A binder for this site on bacterial carboxymuconolactone decarboxylase has to cover exposed hydrophobic side chains while also satisfying the acidic, basic and hydrogen-bonding groups beside them. Burying the former is generally favorable, but burying the latter without a partner costs energy. All the structures here are models of the target–binder complex, and every binding outcome is a prediction from them.

The target sequence: MSYELPSQFKDLAGEYPDVCKAFENLGTQCHEAGPLGEKTRRLVKLGIAIGTGSEGASHSAVRNALNAGVSKEEIMHVGILAITTIGLPHALAAMTWIKDMFEKS

The starting design, a 64-residue minibinder: MKEEIIKEILEEAKGAKSRSLQVSIVLDALMERGVDVQDFDENYGPLLPLFSNEDIKKFLKSVL

A model of the two together, with the target as the first chain:
């Protein structure tokens, strides 16, 4: 792997490349551990991203879910489920990030 | 060439409402062109808002 990270973090990739490689491999192993199927994993990852309040993670998780064939309706339902755990205002913010990914232009 | 593709992708993404969305569009444009960046998307999502315009250009150069 040789991704260019944002400039404030390139010292990490340059000084600790084995840590970055290990992290990326761990991600693969977590996905492959089973038994959850692809669509189920993507919905769970989206719920986690929403729960952390991360715009970037939520955008990425929605993209990955759409690429796996998860429907827009299923993705919105994840946002709805978050209401009673992270609160309505935070869930509404997350739903704006979900809808960002539904727009093509 | 490579630089023309980079300009096309930057143009596709320049109207985005946020930096995170801009980088998301860049990743989608790369995947549509057969460049597999899914493991970046999977592992580094929280970093999307932190990319500068120069960081996006460097990222594109590194994967194309």
């Amino acid at each position: 792997m040789s991704y260019e990270l944002p400039s404030q973090f390139k010292d990490l990739a340059g000084e600790y490349p084995d840590v970055c490689k290990a992290f990326e491999n761990l991600g693969t192993q977590c996905h492959e551990a089973g038994p959850l199927g692809e669509k189920t994993r993507r919905l769970v990852k989206l719920g986690i991203a929403i729960g952390t309040g991360s715009e970037g993670a939520s955008h990425s998780a929605v993209r990955n879910a759409l690429n796996a064939g998860v429907s827009k309706e299923e993705i919105m339902h994840v946002g709805i489920l978050a209401i009673t755990t992270i609160g309505l205002p935070h869930a509404l913010a997350a739903m704006t990030w979900i809808k960002d990914m539904f727009e093509k232009s | 060439m490579k630089e023309e593709i980079i300009k096309e992708i930057l143009e596709e993404a320049k109207g985005a409402k946020s930096r995170s969305l801009q980088v998301s569009i860049v990743l989608d444009a790369l995947m549509e062109r057969g460049v597999d960046v899914q493991d970046f998307d999977e592992n580094y999502g929280p970093l999307l808002p932190l990319f500068s315009n120069e960081d996006i250009k460097k990222f594109l150069k590194s994967v194309l």

The binder approaches mainly with its second, third and fourth helices. Every mutation is in the binder, and each mutant is built on the running best and compared with it.

## Mutant 1

Met1Ser, Pro46Met and Leu50Pro together are predicted to weaken binding. The mutant has no reliable pose, so only the original contacts offer clues. Met1 has no lasting contact, while in helix 3 Pro46 rests on target Ala57 and Leu50 covers target Pro6 and Phe9. Proline at 50 could both shrink that hydrophobic cover and distort the helix.

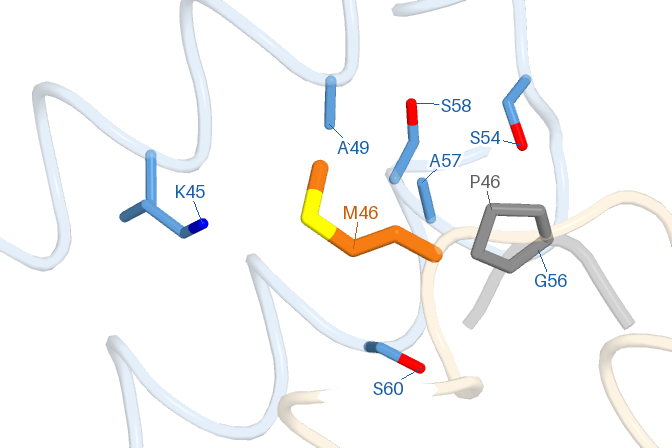
Pro46Met overlaid on the earlier pose near target Ser54, Gly56 and Ala57, with the old side chain gray, the new one orange and target residues blue. These views use one predicted model apiece and draw its polar contacts as dashes; some don't hold up in repeat predictions, and the text doesn't count them.

## Mutant 2

With Glu42Arg and Phe59Asp, computed binding goes down sharply, and the binder cannot be placed with confidence. Glu42 normally forms salt bridges with target Arg42 and Lys45, so arginine would face like charges. Aspartate at 59, in helix 4, also removes a ring that lies against target Tyr3. Either could be costly.

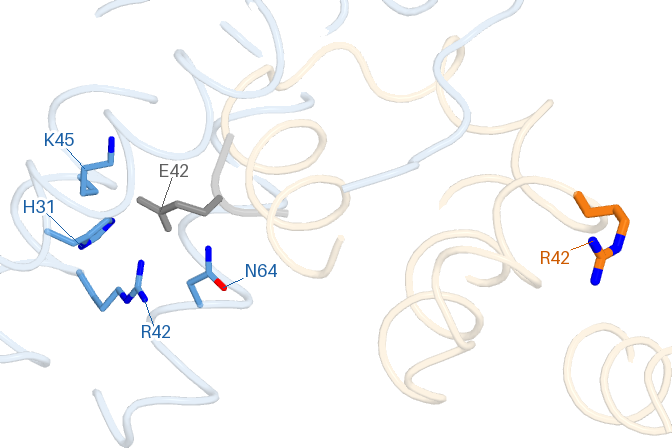
Glu42Arg overlaid on the earlier pose, beside target His31, Arg42 and Lys45.

## Mutant 3

Ser24Val, Gly45Asn and Lys58Arg leave predicted affinity about level. Val24 adds packing against target His59 and Arg63, and Arg58 forms a salt bridge with target Glu4. Asn45 touches target Ala57 and Ser60, but the glycine's backbone hydrogen bond to Ala57 disappears. Gains and losses may cancel, and the starting design remains the running best.

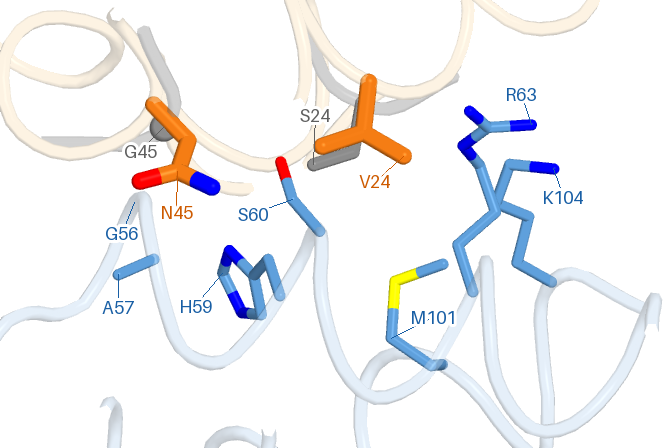
Ser24Val and Gly45Asn with target Ala57, His59, Ser60, Arg63 and Met101.

## Mutant 4

Predicted affinity falls steeply with Gln38Tyr and Phe40Ser, and the pose becomes uncertain. Both sit in helix 3, where Gln38 only grazes target Arg42 and Asn64 and Phe40 lies against target Tyr3. Serine cannot replace that aromatic surface, though a bulky tyrosine at 38 may contribute too.

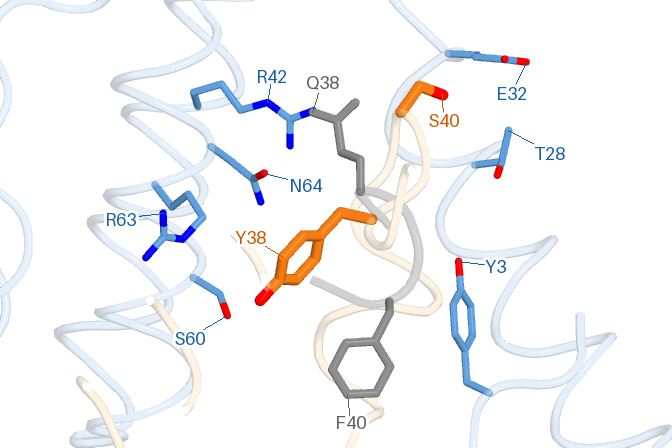
Gln38Tyr and Phe40Ser overlaid on the earlier pose, with target Tyr3, Arg42 and Asn64.

## Mutant 5

Leu27Ile, Asn43Tyr and Pro46Ser are predicted to strengthen binding, and all three join the running best. Asn43 touches only target Phe23, whereas Tyr43 spreads over target Phe23, Glu24 and Gly27 and hydrogen bonds to the backbone of Gly27 and Thr28. Glycine leaves a helix surface exposed, which plausibly suits a flat ring with a polar tip.

In helix 2, Ile27 gains contact with target Arg63, as does the binder's Met31, while Ser46 only brushes the target. This mutant cannot apportion the credit.

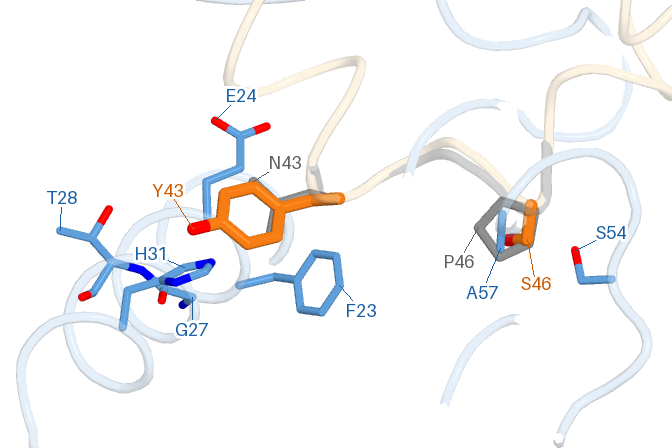
Asn43Tyr and Pro46Ser with target Phe23, Glu24, Gly27, Thr28 and Ala57.

## Mutant 6

The combination of Met31Gln, Gly45Leu and Leu47Ile scores far below the running best, with no dependable pose. Gly45 lies backbone to backbone with target Ala57, where leucine may be too bulky even though asparagine was tolerated. Ile47 reshapes the side chain covering target Pro6 and Phe9, and Gln31 makes the one against target Arg63 more polar.

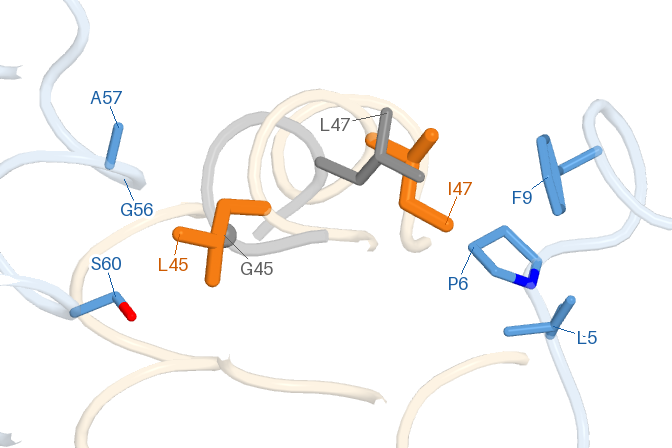
Gly45Leu and Leu47Ile near target Pro6, Phe9, Gly56 and Ala57.

## Mutant 7

For Ser46Met and Leu48Arg, predicted affinity decreases greatly and the binder's position is unresolved. Ser46 skims target Ser54, Gly56 and Ala57, and Leu48 sits on Gly56. Long side chains here could crowd the target's backbone or bury an unpaired charge. Both mutants with Met46 have lost ground, but neither tests it alone.

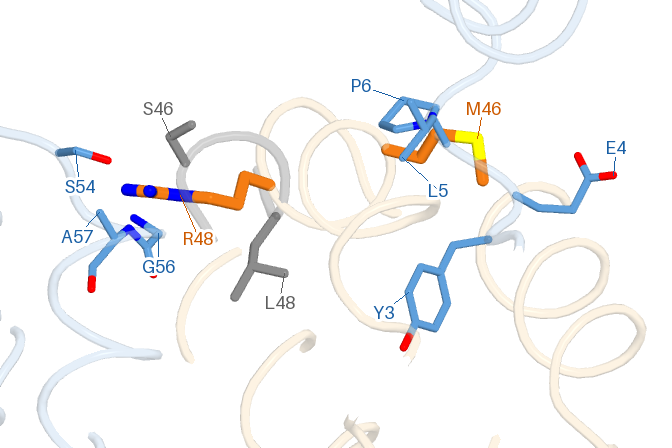
Ser46Met and Leu48Arg overlaid on the earlier pose, near target Ser54, Gly56 and Ala57.

## Mutant 8

Computed binding goes up with Ser20Ala and Asp41Gln, and both are carried forward. Gln41 gives up the aspartate's salt bridge with target Arg63 but hydrogen bonds to target Ser60, Arg63 and Asn64. A longer amide that both donates and accepts may suit this polar cluster better.

Ala20 stays against target Glu55 and loses the serine's hydrogen bond to target His59, which the binder's Ser24 now engages. That rearrangement could also account for the gain.

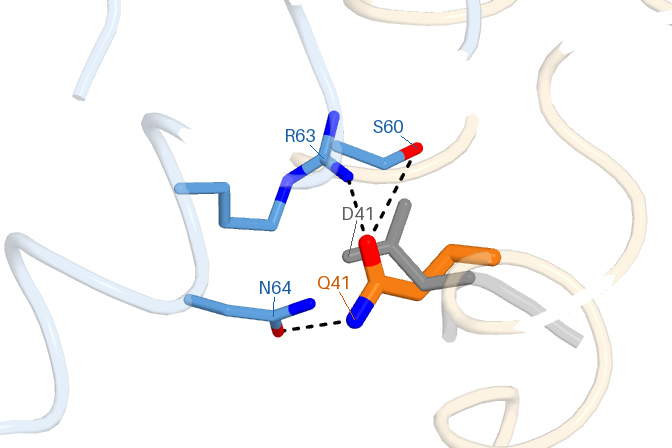
Asp41Gln with target Ser60, Arg63 and Asn64.

## Mutant 9

Glu42Asp with Asp55Ser is predicted to weaken binding severely, and no trustworthy pose emerges. Glu42 reaches target His31, Arg42 and Asn64, and aspartate keeps its charge with less reach. Asp55, in helix 4, rests on target Pro6 and hydrogen bonds to target Ser7, which a short, neutral serine may do less well.

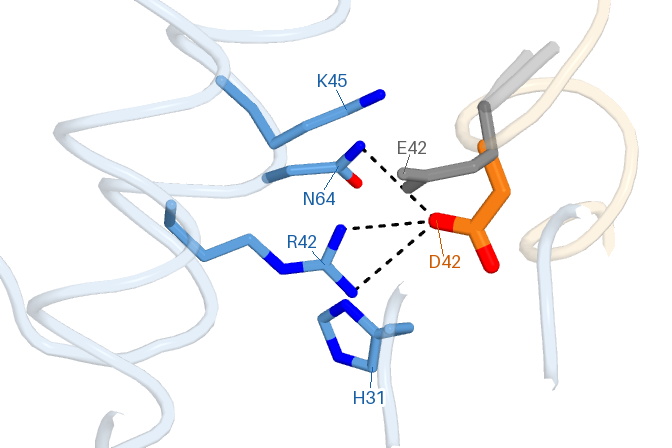
Glu42Asp among target His31, Arg42, Lys45 and Asn64.

## Mutant 10

Lys17Leu, Phe40Met and Lys58Gln send computed binding far down, leaving the pose in doubt. Leucine cannot keep the salt bridge from loop residue Lys17 to target Asp100, and methionine replaces the ring on target Tyr3 and Leu5 with a flexible chain. Gln58 should remove a repulsion with target Lys10, but any benefit is outweighed.

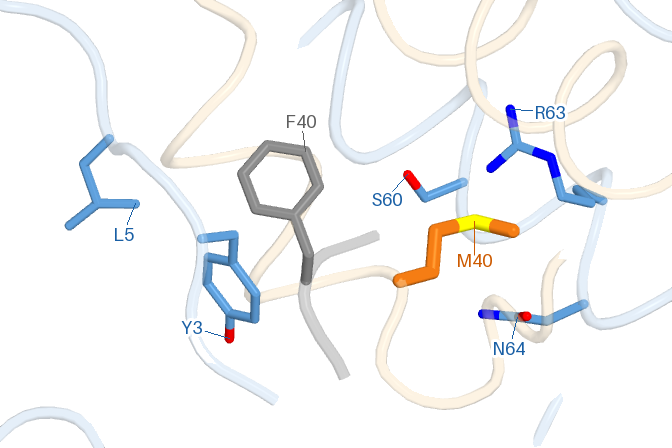
Phe40Met overlaid on the earlier pose, near target Tyr3 and Leu5.

## Mutant 11

Asp36Phe and Lys58Asp bring a large decrease in predicted affinity. Asp58 turns the like-charge encounter with target Lys10 into a salt bridge but loses the lysine's packing on target Glu4. Loop residue 36 hardly reaches target Met1 either before or after. Elsewhere, the binder's Gln41 and Glu42 lose hydrogen bonds, though other contacts form. The contacts do not explain so large a drop.

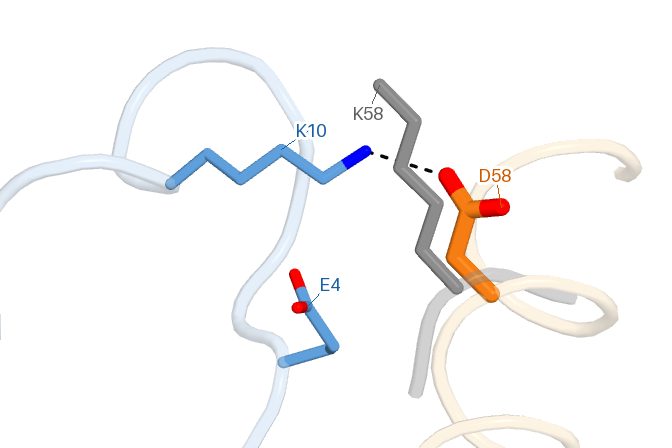
Lys58Asp with target Glu4 and Lys10.

## Mutant 12

Predicted affinity falls with Tyr43Gln and Leu50Tyr. Gln43 touches only target Glu24, giving up the packing on target Phe23 and Gly27 and the hydrogen bonds to the target's backbone. Tyr50 keeps the contacts with target Pro6 and Phe9 and adds packing on target Gln8, so position 43 looks the likelier cause.

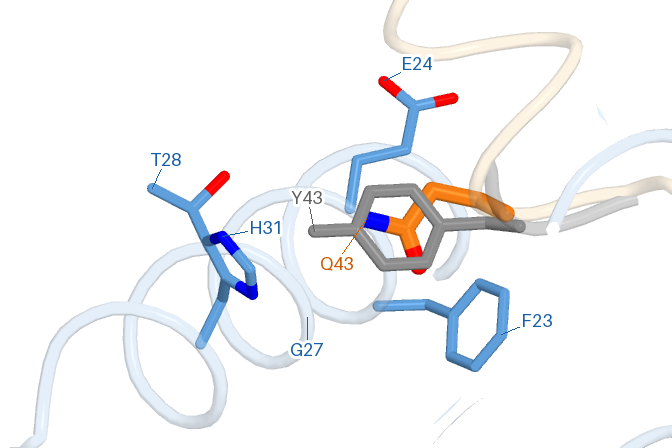
Tyr43Gln beside target Phe23, Glu24, Gly27 and Thr28.

## Mutant 13

The Tyr43Asn and Asn53Asp mutant scores below the running best. Asn43 still touches target Phe23 and Glu24 but no longer reaches Gly27 or Thr28. Residue 53 has no persistent target contact in either form, so this is the clearest evidence for tyrosine at 43, although the added charge could act indirectly.

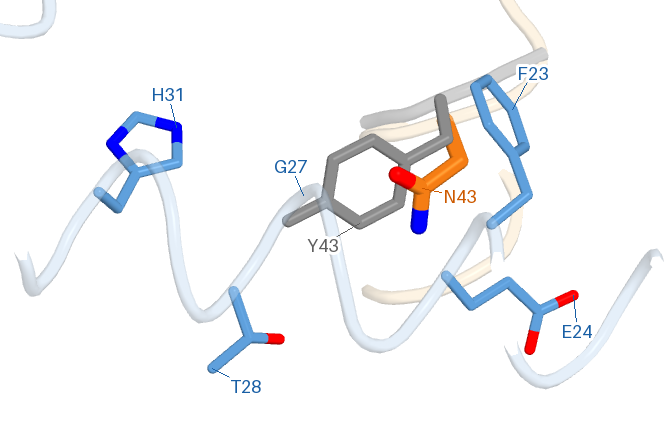
Tyr43Asn with target Phe23, Glu24, Gly27 and Thr28.

## Mutant 14

With Lys17Tyr, Leu47Ala and Phe59Val, predicted affinity decreases markedly. Tyr17 trades the salt bridge to target Asp100 for a hydrogen bond and packing. Ala47 loses touch with target Pro6 and Phe9, Val59 with target Tyr3, and the binder's Tyr44 leaves Tyr3 and Leu5. The smaller side chains probably leave this hydrophobic patch poorly covered.

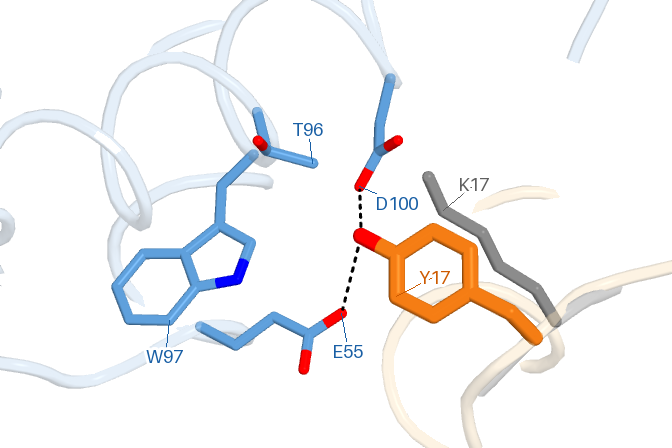
Lys17Tyr near target Glu55, Trp97 and Asp100.

## Mutant 15

Glu42Asp and Tyr43Leu are predicted to weaken binding greatly. Asp42 forms salt bridges with target Arg42 and Lys45 and still hydrogen bonds to target His31, but loses target Asn64. Leu43 covers target Phe23 and Glu24 without reaching Gly27 or offering a hydroxyl. The drop exceeds those with the other Tyr43 replacements, hinting that shortening Glu42 also hurts.

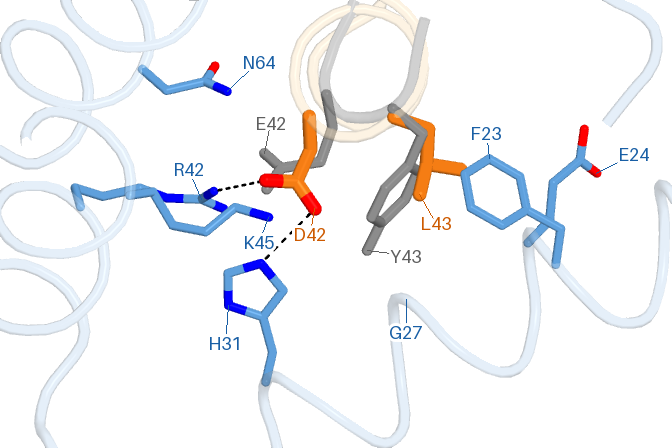
Glu42Asp and Tyr43Leu with target Phe23, Glu24, His31, Arg42 and Lys45.

## Mutant 16

Computed binding goes down substantially for Leu21Thr, Ile25Lys and Leu47Met. In helix 2, Leu21 lies against target His59 and Asp100, which threonine scarcely reaches. Ile25 rests on target Lys104, and lysine loses that contact, perhaps through repulsion. Met47 still covers target Pro6 and Phe9, so the visible losses lie mainly along helix 2.

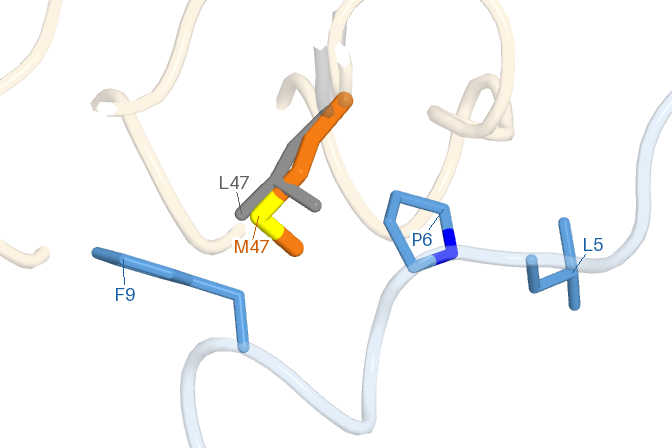
Leu47Met with target Leu5, Pro6 and Phe9.

## Mutant 17

Ser18Ala, Leu50Ala and Asp55Gly score well below the running best and give no credible pose. Each trims away an interacting group: the hydroxyl bonded to target Glu55, the leucine over target Pro6 and Phe9, and the carboxylate at target Ser7. Glycine may also loosen helix 4.

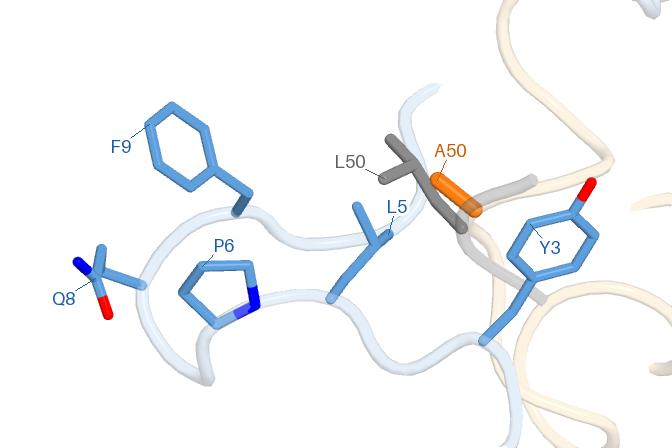
Leu50Ala near target Pro6, Gln8 and Phe9.

## Mutant 18

Leu21Val and Ser62His make predicted affinity fall a long way. Val21 keeps target Asp100 but loses target His59, and the binder's Ser24 stops packing there too. As with threonine, a short, branched side chain seems unable to span the site. In helix 4, His62 leaves target Tyr3 and shifts the serine's hydrogen bond from the backbone of target Glu4 to that of Ser2, which may also cost.

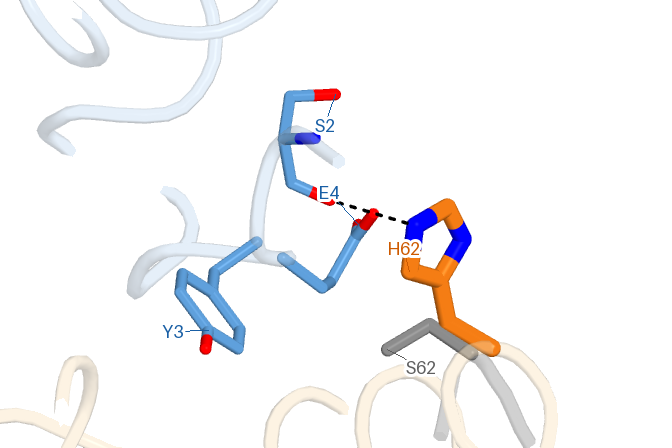
Ser62His beside target Ser2, Tyr3 and Glu4.

## Mutant 19

Predicted affinity rises with Leu48Tyr and Pro49Ser, and both are kept. Tyr48 retains the leucine's contact with target Gly56 and adds a hydrogen bond to target Ser60. Once more, a tyrosine lies over a glycine with a polar partner nearby. Residue 49 has no stable contact before or after, but removing proline may relax helix 3. Elsewhere, the binder's Asp28 gains a salt bridge with target Lys104, while its Ser62 loses contacts.

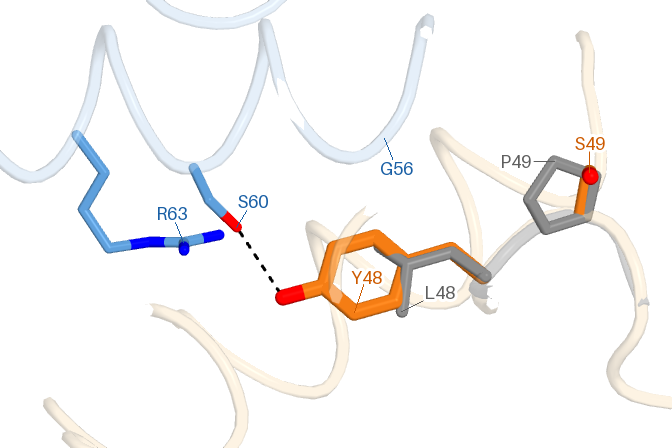
Leu48Tyr and Pro49Ser with target Gly56, Ser60 and Arg63.

## What the target wants

The best design overall is mutant 19: MKEEIIKEILEEAKGAKSRALQVSIVIDALMERGVDVQDFQEYYGSLYSLFSNEDIKKFLKSVL

It carries Ser20Ala, Leu27Ile, Asp41Gln, Asn43Tyr, Pro46Ser, Leu48Tyr and Pro49Ser. Its predicted affinity is far above the starting design's, and its interface is modeled with confidence.

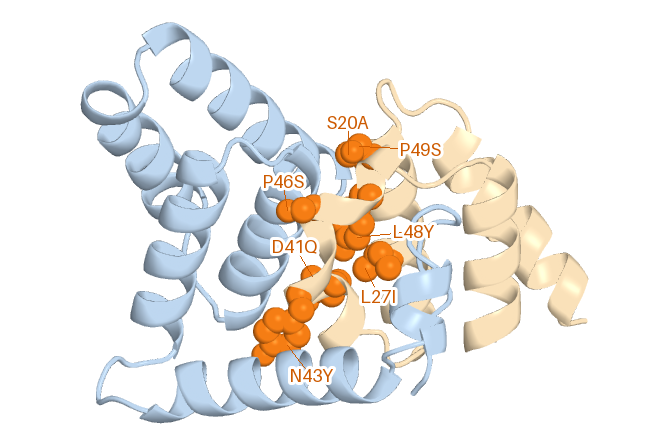
The final complex, with the target pale blue, the binder pale orange and side chains that differ from the start as orange spheres.

The predictions favor an interface centered on helix 3, though individual preferences are inferred from mutations made in groups. Tyrosine at 43 has the best support, covering target Phe23 and Gly27 while bonding to the backbone. Tyrosine also appears to suit 48, over target Gly56. The polar cluster favors glutamine at 41 for target Ser60, Arg63 and Asn64, and glutamate at 42 for target His31 and Arg42.

The target's Tyr3, Leu5, Pro6 and Phe9 appear to want large hydrophobic partners, supplied by the binder's Phe40, Tyr44, Leu47, Leu50 and Phe59, with Asp55 bonding to target Ser7 alongside. On the other flank, the models favor Leu21 against target His59, Ile25 against target Lys104 and Ile27 against target Arg63, bordered by salt bridges from the binder's Lys17 and Asp28.

The predictions argue against shrinking those hydrophobic side chains, shortening or reversing the charge of Glu42, and placing leucine at 45, methionine at 46 or arginine at 48. A new salt bridge alone is a poor guide, since neither mutant that gains one at position 58 improves computed binding.